# Sizing up the side chains on a minibinder for a Knr4/Smi1-like protein

Our starting design is a 93-residue helical minibinder, modelled against a bacterial Knr4/Smi1-like domain-containing protein.

The target: MFDDLEALVAQRPRVKVFSGRQVDPGLIQDAEDELGIPLPESYKEWLLNFGNLRVGAYPVLTLAPRDVRDISDSDLIYNFRLDARDGGLPVGYISLHLPDTDESFYFDASNGLINGEYPVVRRDWFDGRYEPFAENFRHFLGKIIRLA

The starting binder: SLREELKGLAEEARDIAREAENPEVRDQARILHLDLLNAIYTGDLSDLREAVREIYEDFVEDYFEDSDDDDEDSRAFLRLFFEIRRELRKHER

Computed backbone of the complex, before any changes:
Amino acid sequence: MFDDLEALVAQRPRVKVFSGRQVDPGLIQDAEDELGIPLPESYKEWLLNFGNLRVGAYPVLTLAPRDVRDISDSDLIYNFRLDARDGGLPVGYISLHLPDTDESFYFDASNGLINGEYPVVRRDWFDGRYEPFAENFRHFLGKIIRLA
Amino acid sequence: SLREELKGLAEEARDIAREAENPEVRDQARILHLDLLNAIYTGDLSDLREAVREIYEDFVEDYFEDSDDDDEDSRAFLRLFFEIRRELRKHER
């Protein structure tokens, strides 16, 4: 699924794929339990095989071990909890990539899984609107790496 | 333990990344936070060692060569950086 990842990243000095990690499947199950919905298939595949990447100084959110989740700004569930506390996110949106710039990216789970996937939406901070960005996580990841 | 030391360092990096006014310090601290987390996640120090080497070459050397860059954010970051380097030296083969 991600066969071209290293080749894409090699052309993008702002992108780092961290070595030596694979997210434990139990952490995926814990995350799905807390979210109350399944995670999409291409994201789970990425977590199981890579699961740690940044563009510039900002991560694509991942799943930290349980004992360090609360100190991990890159953790999906840590950010989900902050979103729930702060409010304002459309129902079914899950934070995925939050660069400290004029945009942010979310899974849109509001219509459930379609072929095992959620679309990814982009929020433009200037107008506050959400727009379609990618059909699924795999497309999202390739797109943000190419645009880096 | 190493893991506990890395957790403390990752928290320091996160705090600097959130609080620093100097944008270069914020970015470097956030990168270190992510590399420290990866070391915690995997138990493998190789990416963190590479990051420390790169930060030394790209940021730390320039700071000491240009002594006019004396701000509180840079000093806080350098204290963290050298703490990380000290911890890595304790765990060399």
């Amino acid at each position: 699924m991600f066969d071209d990842l290293e080749a894409l990243v090699a052309q993008r000095p702002r992108v780092k794929v961290f070595s030596g990690r694979q997210v434990d499947p139990g952490l995926i199950q814990d995350a799905e339990d807390e979210l109350g919905i399944p995670l999409p298939e291409s994201y789970k595949e990425w977590l199981l095989n890579f699961g740690n990447l940044r563009v510039g100084a900002y991560p694509v959110l991942t799943l930290a071990p349980r004992d360090v989740r609360d100190i991990s700004d890159s953790d999906l569930i840590y950010n989900f909890r902050l979103d729930a506390r702060d409010g304002g996110l459309p129902v079914g949106y899950i934070s995925l990539h939050l660069p400290d710039t004029d945009e942010s990216f979310y899974f849109d789970a509001s219509n459930g899984l379609i072929n095992g996937e959620y679309p990814v939406v982009r929020r433009d901070w200037f107008d506050g609107r959400y727009e379609p960005f990618a059909e699924n996580f795999r497309h999202f990841l390739g797109k943000i790496i190419r645009l880096a | 333990s190493l893991r506990e030391e890395l957790k403390g360092l990752a928290e320091e990096a996160r705090d600097i990344a959130r609080e620093a006014e100097n944008p270069e310090v914020r970015d470097q601290a956030r990168i270190l936070h992510l590399d420290l987390l990866n070391a915690i996640y995997t138990g493998d120090l190789s990416d963190l060692r590479e990051a420390v080497r790169e930060i030394y070459e790209d940021f730390v050397e320039d700071y000491f060569e240009d002594s006019d860059d004396d701000d509180e954010d840079s000093r806080a970051f350098l204290r963290l950086f050298f703490e990380i380097r000290r911890e890595l030296r304790k765990h060399e083969r």

The binder sits on a surface made mostly of loops. Its first helix runs along the target's D67 to D73 stretch and reaches Y78. Its second helix crosses the site, from the target's A57 and Y58 past R54 and F18 to P65 and V68. From the third helix, binder D47 reaches target K16 and S19.

Every structure and binding outcome here comes from computation, with nothing measured at the bench. Each mutant is built from and compared with the reference, meaning the best design so far.

## L37F

Binder L37, in the second helix, rests against the target's S72. Would phenylalanine here be expected to raise or lower binding?

Lower it, most likely, and by a lot. F37 reaches target V68 and I71 as well as S72, but binder R14 and N38 lose their hydrogen bonds to the target's D70 backbone and N52, and binder Y41 comes off V68. The rigid ring probably makes room for itself at its neighbours' expense.

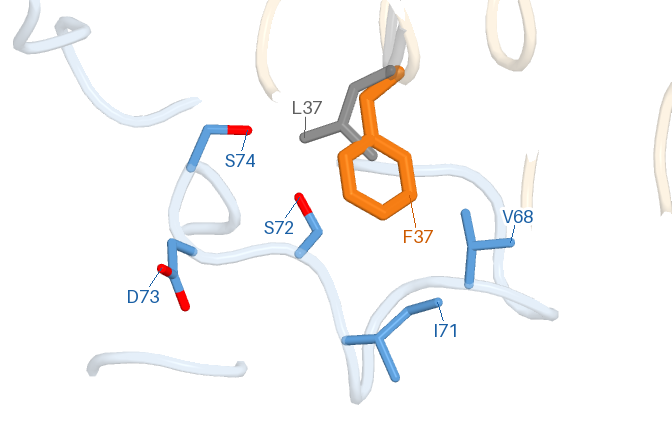
L37F beside target V68, I71 and S72, with the old side chain gray, the new one orange and target residues blue. Each close-up shows one of several predicted models, with close polar atoms joined by dashes; the text counts only contacts that most of the models share.

## L37W

The same leucine next to target S72 becomes tryptophan, the largest side chain. Would that strengthen the binder's modelled grip?

No, the predicted grip is much weaker. The mutant finds no reliable placement on the target, so its contacts can't be read. A plausible explanation is that the double ring is too bulky for this space.

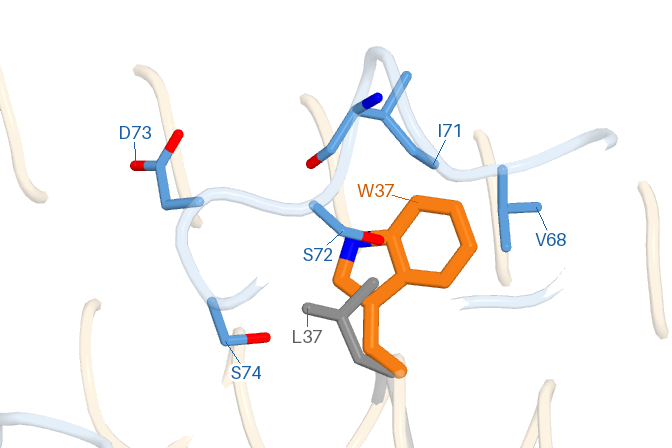
L37W overlaid on the reference pose, near target V68, I71 and S72.

## D35E

Binder D35, also in the second helix, leans on the target's F18. Glutamate keeps the charge and adds one carbon. Will the target be bound less tightly?

No, the prediction is tighter binding. E35 still touches F18, and now forms salt bridges with target K16 and R54, while binder T42 gives up its contact with G20. The extra length seems to bring the carboxylate within reach of positive charges that aspartate falls short of. This mutant becomes the reference.

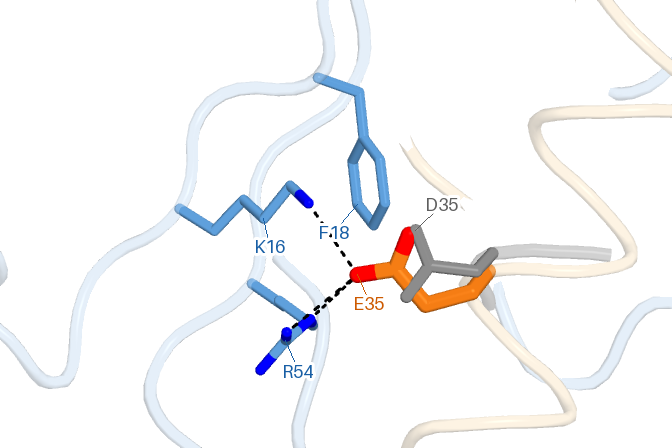
D35E with target K16, F18 and R54.

## Y41V

Binder Y41, near the end of the second helix, nestles among target R21, A64, P65 and V68 and hydrogen-bonds to S72 and S74. In which direction does valine shift the predicted affinity?

Sharply downward. V41 keeps only R21 and P65. Binder K7 and H33 pick up hydrogen bonds to the target's backbone, but binder L37 and I40 lose hydrophobic contacts and E35 loses its bridge to target K16. Tyrosine offers a broad ring with a hydrogen-bonding tip, and valine probably cannot stand in for either.

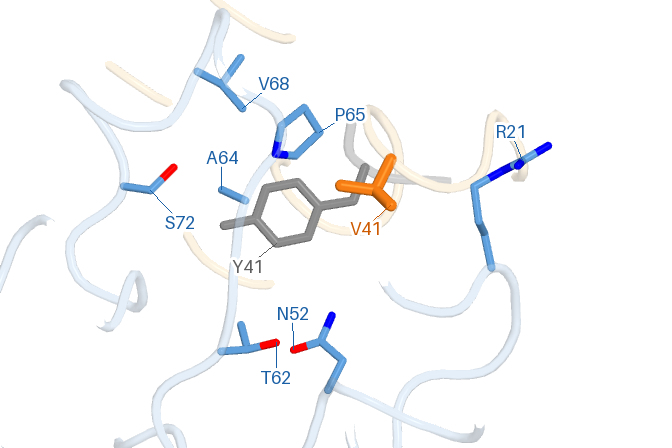
Y41V among target R21, A64, P65, V68 and S72.

## R3A/L37R

Binder R3, at the start of the first helix, makes a salt bridge with target D67. Binder L37, in the current reference, touches both I71 and S72 of the target. Should alanine at 3 and arginine at 37 raise or lower binding?

Lower it heavily, by the prediction. The binder adopts a different pose, and neither new residue holds a consistent contact with the target. A long, charged side chain may be a poor fit in leucine's snug spot, but a salt bridge disappears too, and this mutant cannot separate the effects.

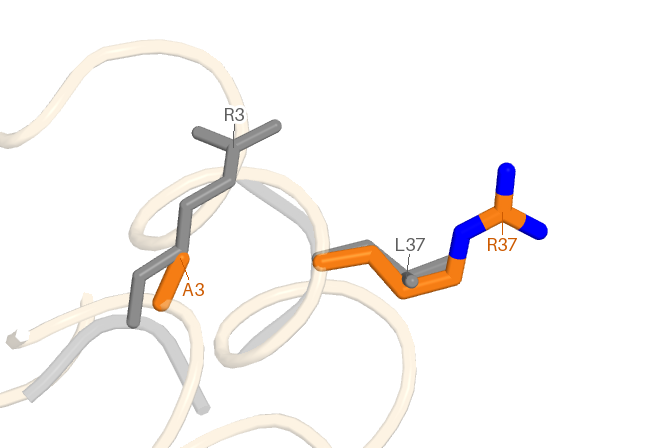
R3A/L37R, with the reference binder overlaid on the mutant's pose and only binder residues drawn.

## L37M

Methionine is hydrophobic like leucine, but longer, unbranched and more flexible. Put in place of binder L37, against target I71 and S72, would it strengthen the grip?

No, the computed grip weakens. M37 keeps both contacts and adds target V68, while binder Y41 loses V68, just as it does with phenylalanine at 37. The position appears to suit leucine's compact shape, with longer side chains intruding on the tyrosine's space.

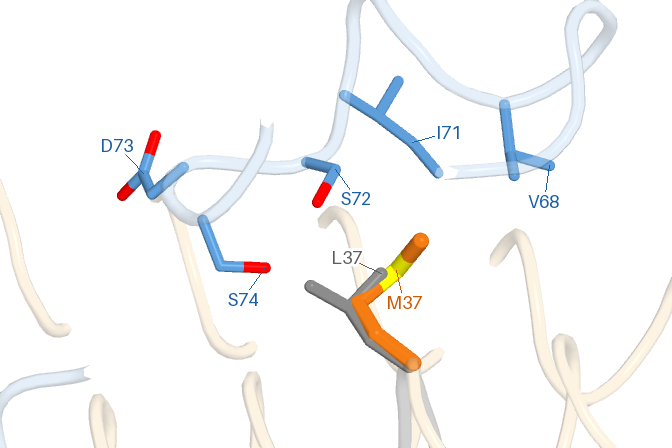
L37M beside target V68, I71 and S72.

## N38H

Binder N38, one step along the helix, lies against target F18 and hydrogen-bonds to N52. Will the target be held less tightly with histidine here?

Yes, less tightly in the model. H38 keeps both interactions and even adds a hydrogen bond to the backbone of target S19. Nearby, though, binder L37 loses I71, and binder Y41 loses V68 and its hydrogen bond to S72. The larger ring may nudge this part of the helix out of its seat.

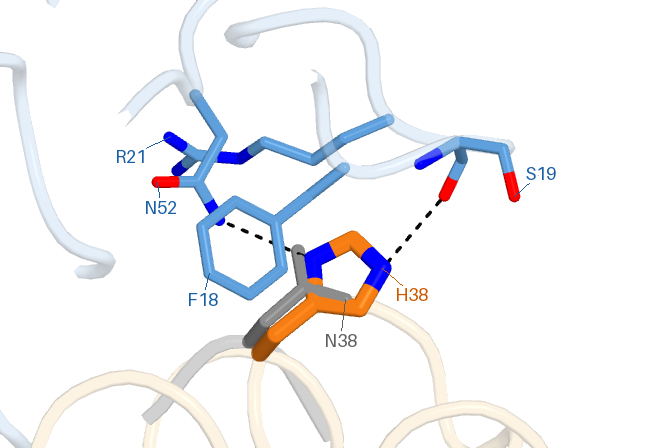
N38H with target F18, S19, R21 and N52.

## I31D

Binder I31, earlier in the second helix, sits against target R54 and A57. Aspartate would put a negative charge near that arginine. Which way does the expected affinity move?

Down, steeply. The mutant has no dependable bound pose, so there are no new contacts to inspect. Isoleucine probably works by covering A57 and the carbon stem of R54, and a short carboxylate would be costly to bury there, even with a positive charge close by.

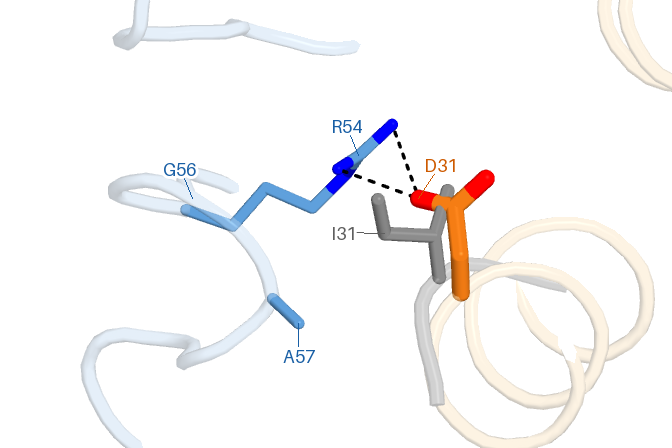
I31D near target R54, G56 and A57.

## K7V/N38F

Binder K7, in the first helix, lies across target V68 and I71, and binder N38 has its contacts with F18 and N52. Would two hydrophobic replacements, valine and phenylalanine, be expected to raise or lower binding?

Lower it, most likely. V7 reaches only I71. F38 touches target F18, N52 and T62, but cannot hydrogen-bond to N52. Either the shorter reach at 7 or the bulky, nonpolar ring at 38 could be responsible.

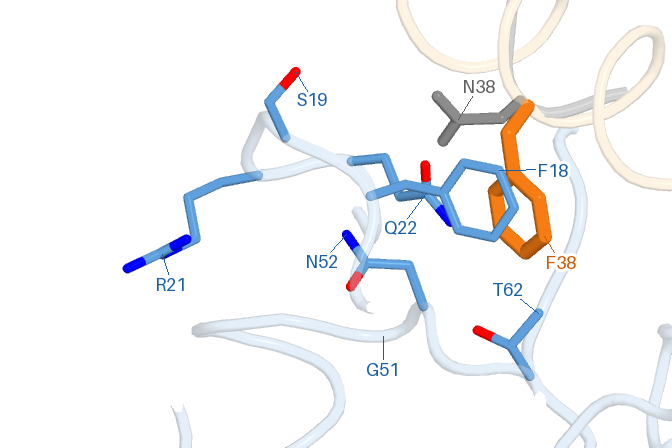
The N38F substitution of K7V/N38F, near target F18, N52 and T62.

## R3A

This mutant changes only binder R3, the salt-bridge partner of target D67. Would trimming it to alanine strengthen the grip?

No, the predicted grip weakens greatly. A3 has no lasting contact with the target. Binder K7 gains a hydrogen bond to the D67 backbone, but binder Y41 loses its bonds to target S72 and S74. The salt bridge may pin the edge of the interface and so help hold the tyrosine in place. R3A is thus costly by itself, and the result for R3A/L37R cannot be charged to L37R alone.

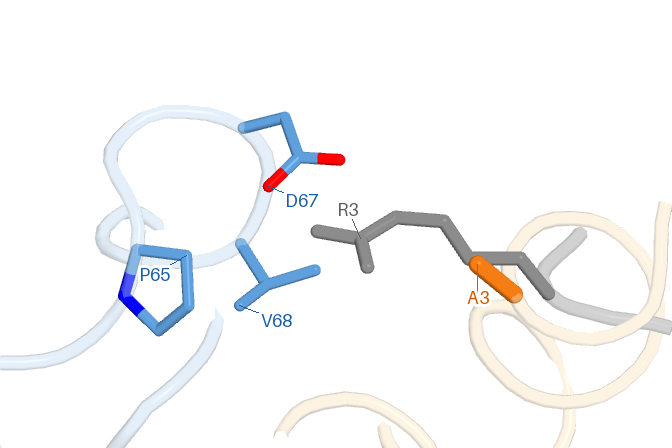
R3A near target P65, D67 and V68.

## D27E/D47E

Binder D27, early in the second helix, only grazes target A57 and Y58. Binder D47 touches target K16 and F18, forms a salt bridge with K16, and hydrogen-bonds to the side chain and backbone of S19. Will lengthening both to glutamate leave the target less tightly bound?

Yes, binding is predicted to loosen. E27 just brushes A57, and E47 keeps the salt bridge, the hydrogen bonds and F18 but lies less closely against K16. Binder I31 loses target R54, and binder L37 loses I71. The added length finds no new partner and may shift the binder a little, though neither substitution can be singled out.

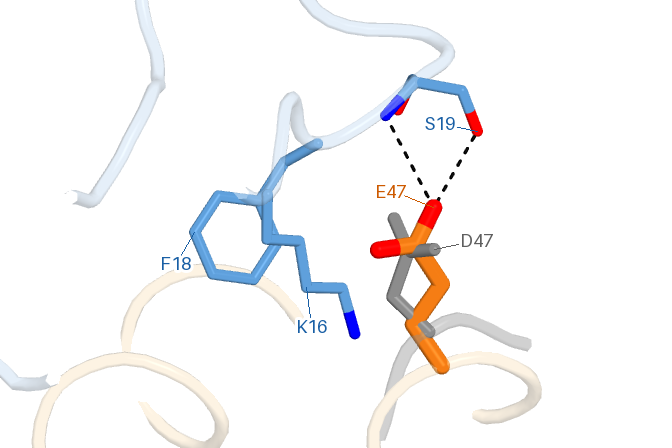
The D47E substitution of D27E/D47E, with target K16, F18 and S19.

## N38F

Here phenylalanine alone replaces binder N38, which touches target F18 and hydrogen-bonds to N52. In which direction does the modelled affinity shift?

Downward. F38 touches both residues without the hydrogen bond, so this substitution carries a cost even without K7V. Histidine keeps the bond and still falls short, which suggests that the position wants a side chain that is small as well as polar.

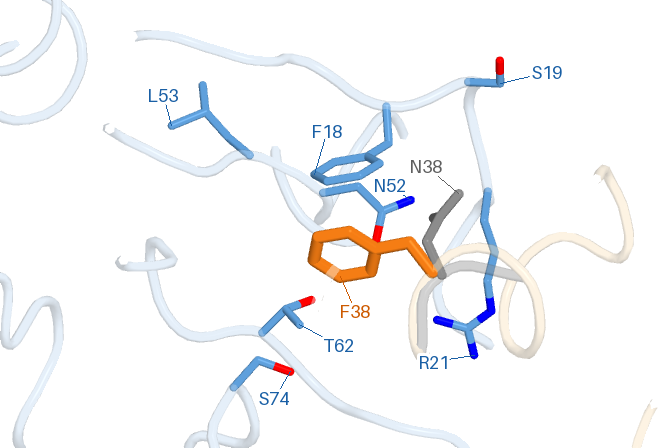
N38F with target F18, N52 and T62.

## E11D/E35I

Binder E11, in the first helix, rests on target I71. Binder E35 touches F18 and bridges to the target's K16 and R54. Would aspartate at 11 and isoleucine at 35 raise or lower predicted binding?

Lower it considerably. D11 still touches I71, while I35 keeps only F18. The interface also rearranges: binder K7 trades target I71 for a salt bridge with D67, binder L37 loses I71, and binder Y41 loses its bond to S74. Removing the charge at 35 is the likeliest cause, given the gain from D35E, but E11D may contribute.

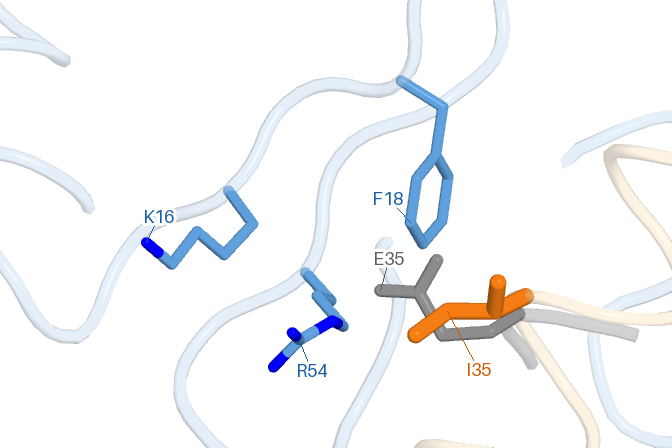
The E35I substitution of E11D/E35I, with target K16, F18 and R54.

## E11I/R30K

Binder E11, on target I71, now becomes isoleucine. Binder R30, which lies against target A57 and Y58 and hydrogen-bonds to Y58, becomes lysine. Would the pair strengthen the grip?

Yes, the computed grip strengthens. I11 keeps the contact with I71, now as one hydrophobic side chain against another. K30 preserves the arginine's interactions and adds a salt bridge to target D100. Both changes make chemical sense, and since they arrive together, neither can claim the credit. This mutant becomes the reference.

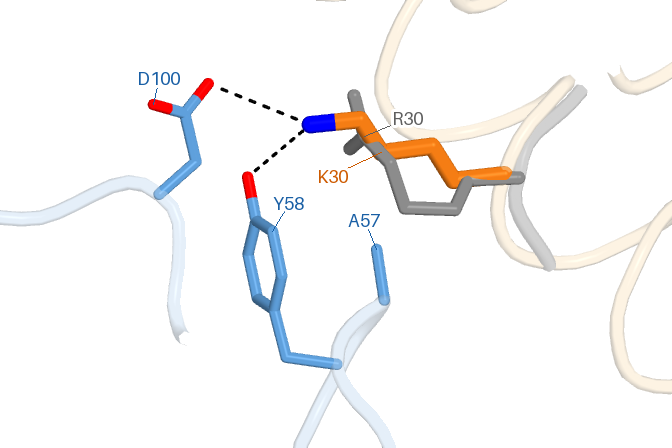
The R30K substitution of E11I/R30K, with target A57, Y58 and D100.

## Y41V with I11 and K30

In the new reference, binder Y41 still sits among target R21, A64, P65 and V68 and bonds to S72 and S74. Will valine leave the target less tightly bound in this setting?

Yes, predicted binding falls, though less drastically than before. V41 again reaches only R21 and P65, and binder I40 again loses V68. Binder N38 also loses its bond to target N52. New backbone hydrogen bonds from binder K7 and H33 apparently cannot make up for the missing tyrosine.

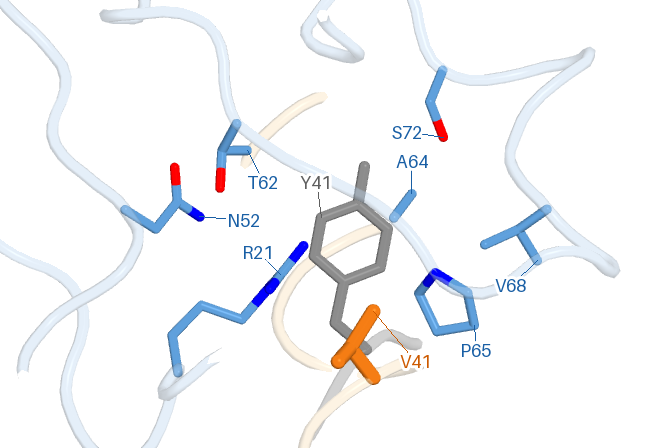
Y41V in the binder carrying I11 and K30, among target R21, A64, P65, V68 and S72.

## Y41D

The target residues around binder Y41 include the positively charged R21, alongside A64, P65, V68, S72 and S74. Which way does aspartate move the expected affinity?

Downward. D41 does form a salt bridge with R21 and still touches P65, but the tyrosine's other contacts vanish, and binder I40 loses target V68. Like valine, aspartate is probably too short to fill this site or reach the serines.

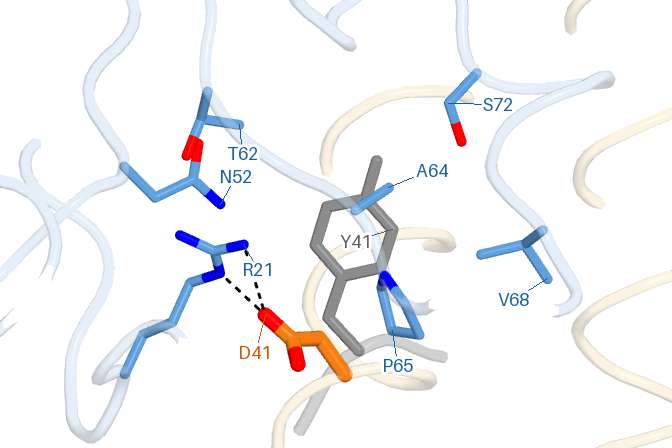
Y41D among target R21, A64, P65, V68 and S72.

## What this target wants

The best design carries E11I/R30K/D35E. It is predicted to bind far better than the starting design, with a confidently modelled interface.

Its sequence: SLREELKGLAIEARDIAREAENPEVRDQAKILHLELLNAIYTGDLSDLREAVREIYEDFVEDYFEDSDDDDEDSRAFLRLFFEIRRELRKHER

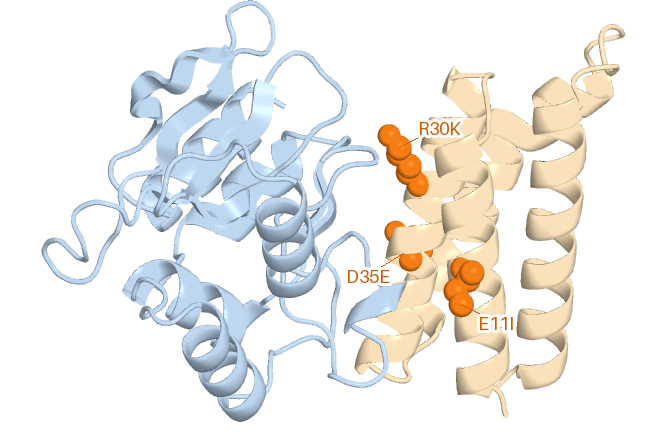
The whole final complex, with the target pale blue, the binder pale orange and the side chains that differ from the start as orange spheres.

The predictions favor a closely fitted second helix. That means binder I31 against target R54 and A57, a compact L37 against I71 and S72, and a small, polar N38 bonded to N52. Binder Y41 completes the set, with its ring among A64, P65 and V68 and its hydroxyl reaching S72 and S74.

Around that core, they favor charges that reach their partners: binder R3 to target D67, and binder E35 to K16 and R54. Binder I11 on target I71 and binder K30 by D100 are favored as a pair. Binder D47 is best left at K16 and S19, although its only replacement comes with another substitution.

The changes to avoid, by these predictions, are longer or bulkier side chains at 37, rings at 38, short side chains at 41, aspartate at 31, and loss of the charge at 3 or, probably, 35. A new contact helps little here if it costs the ones around it.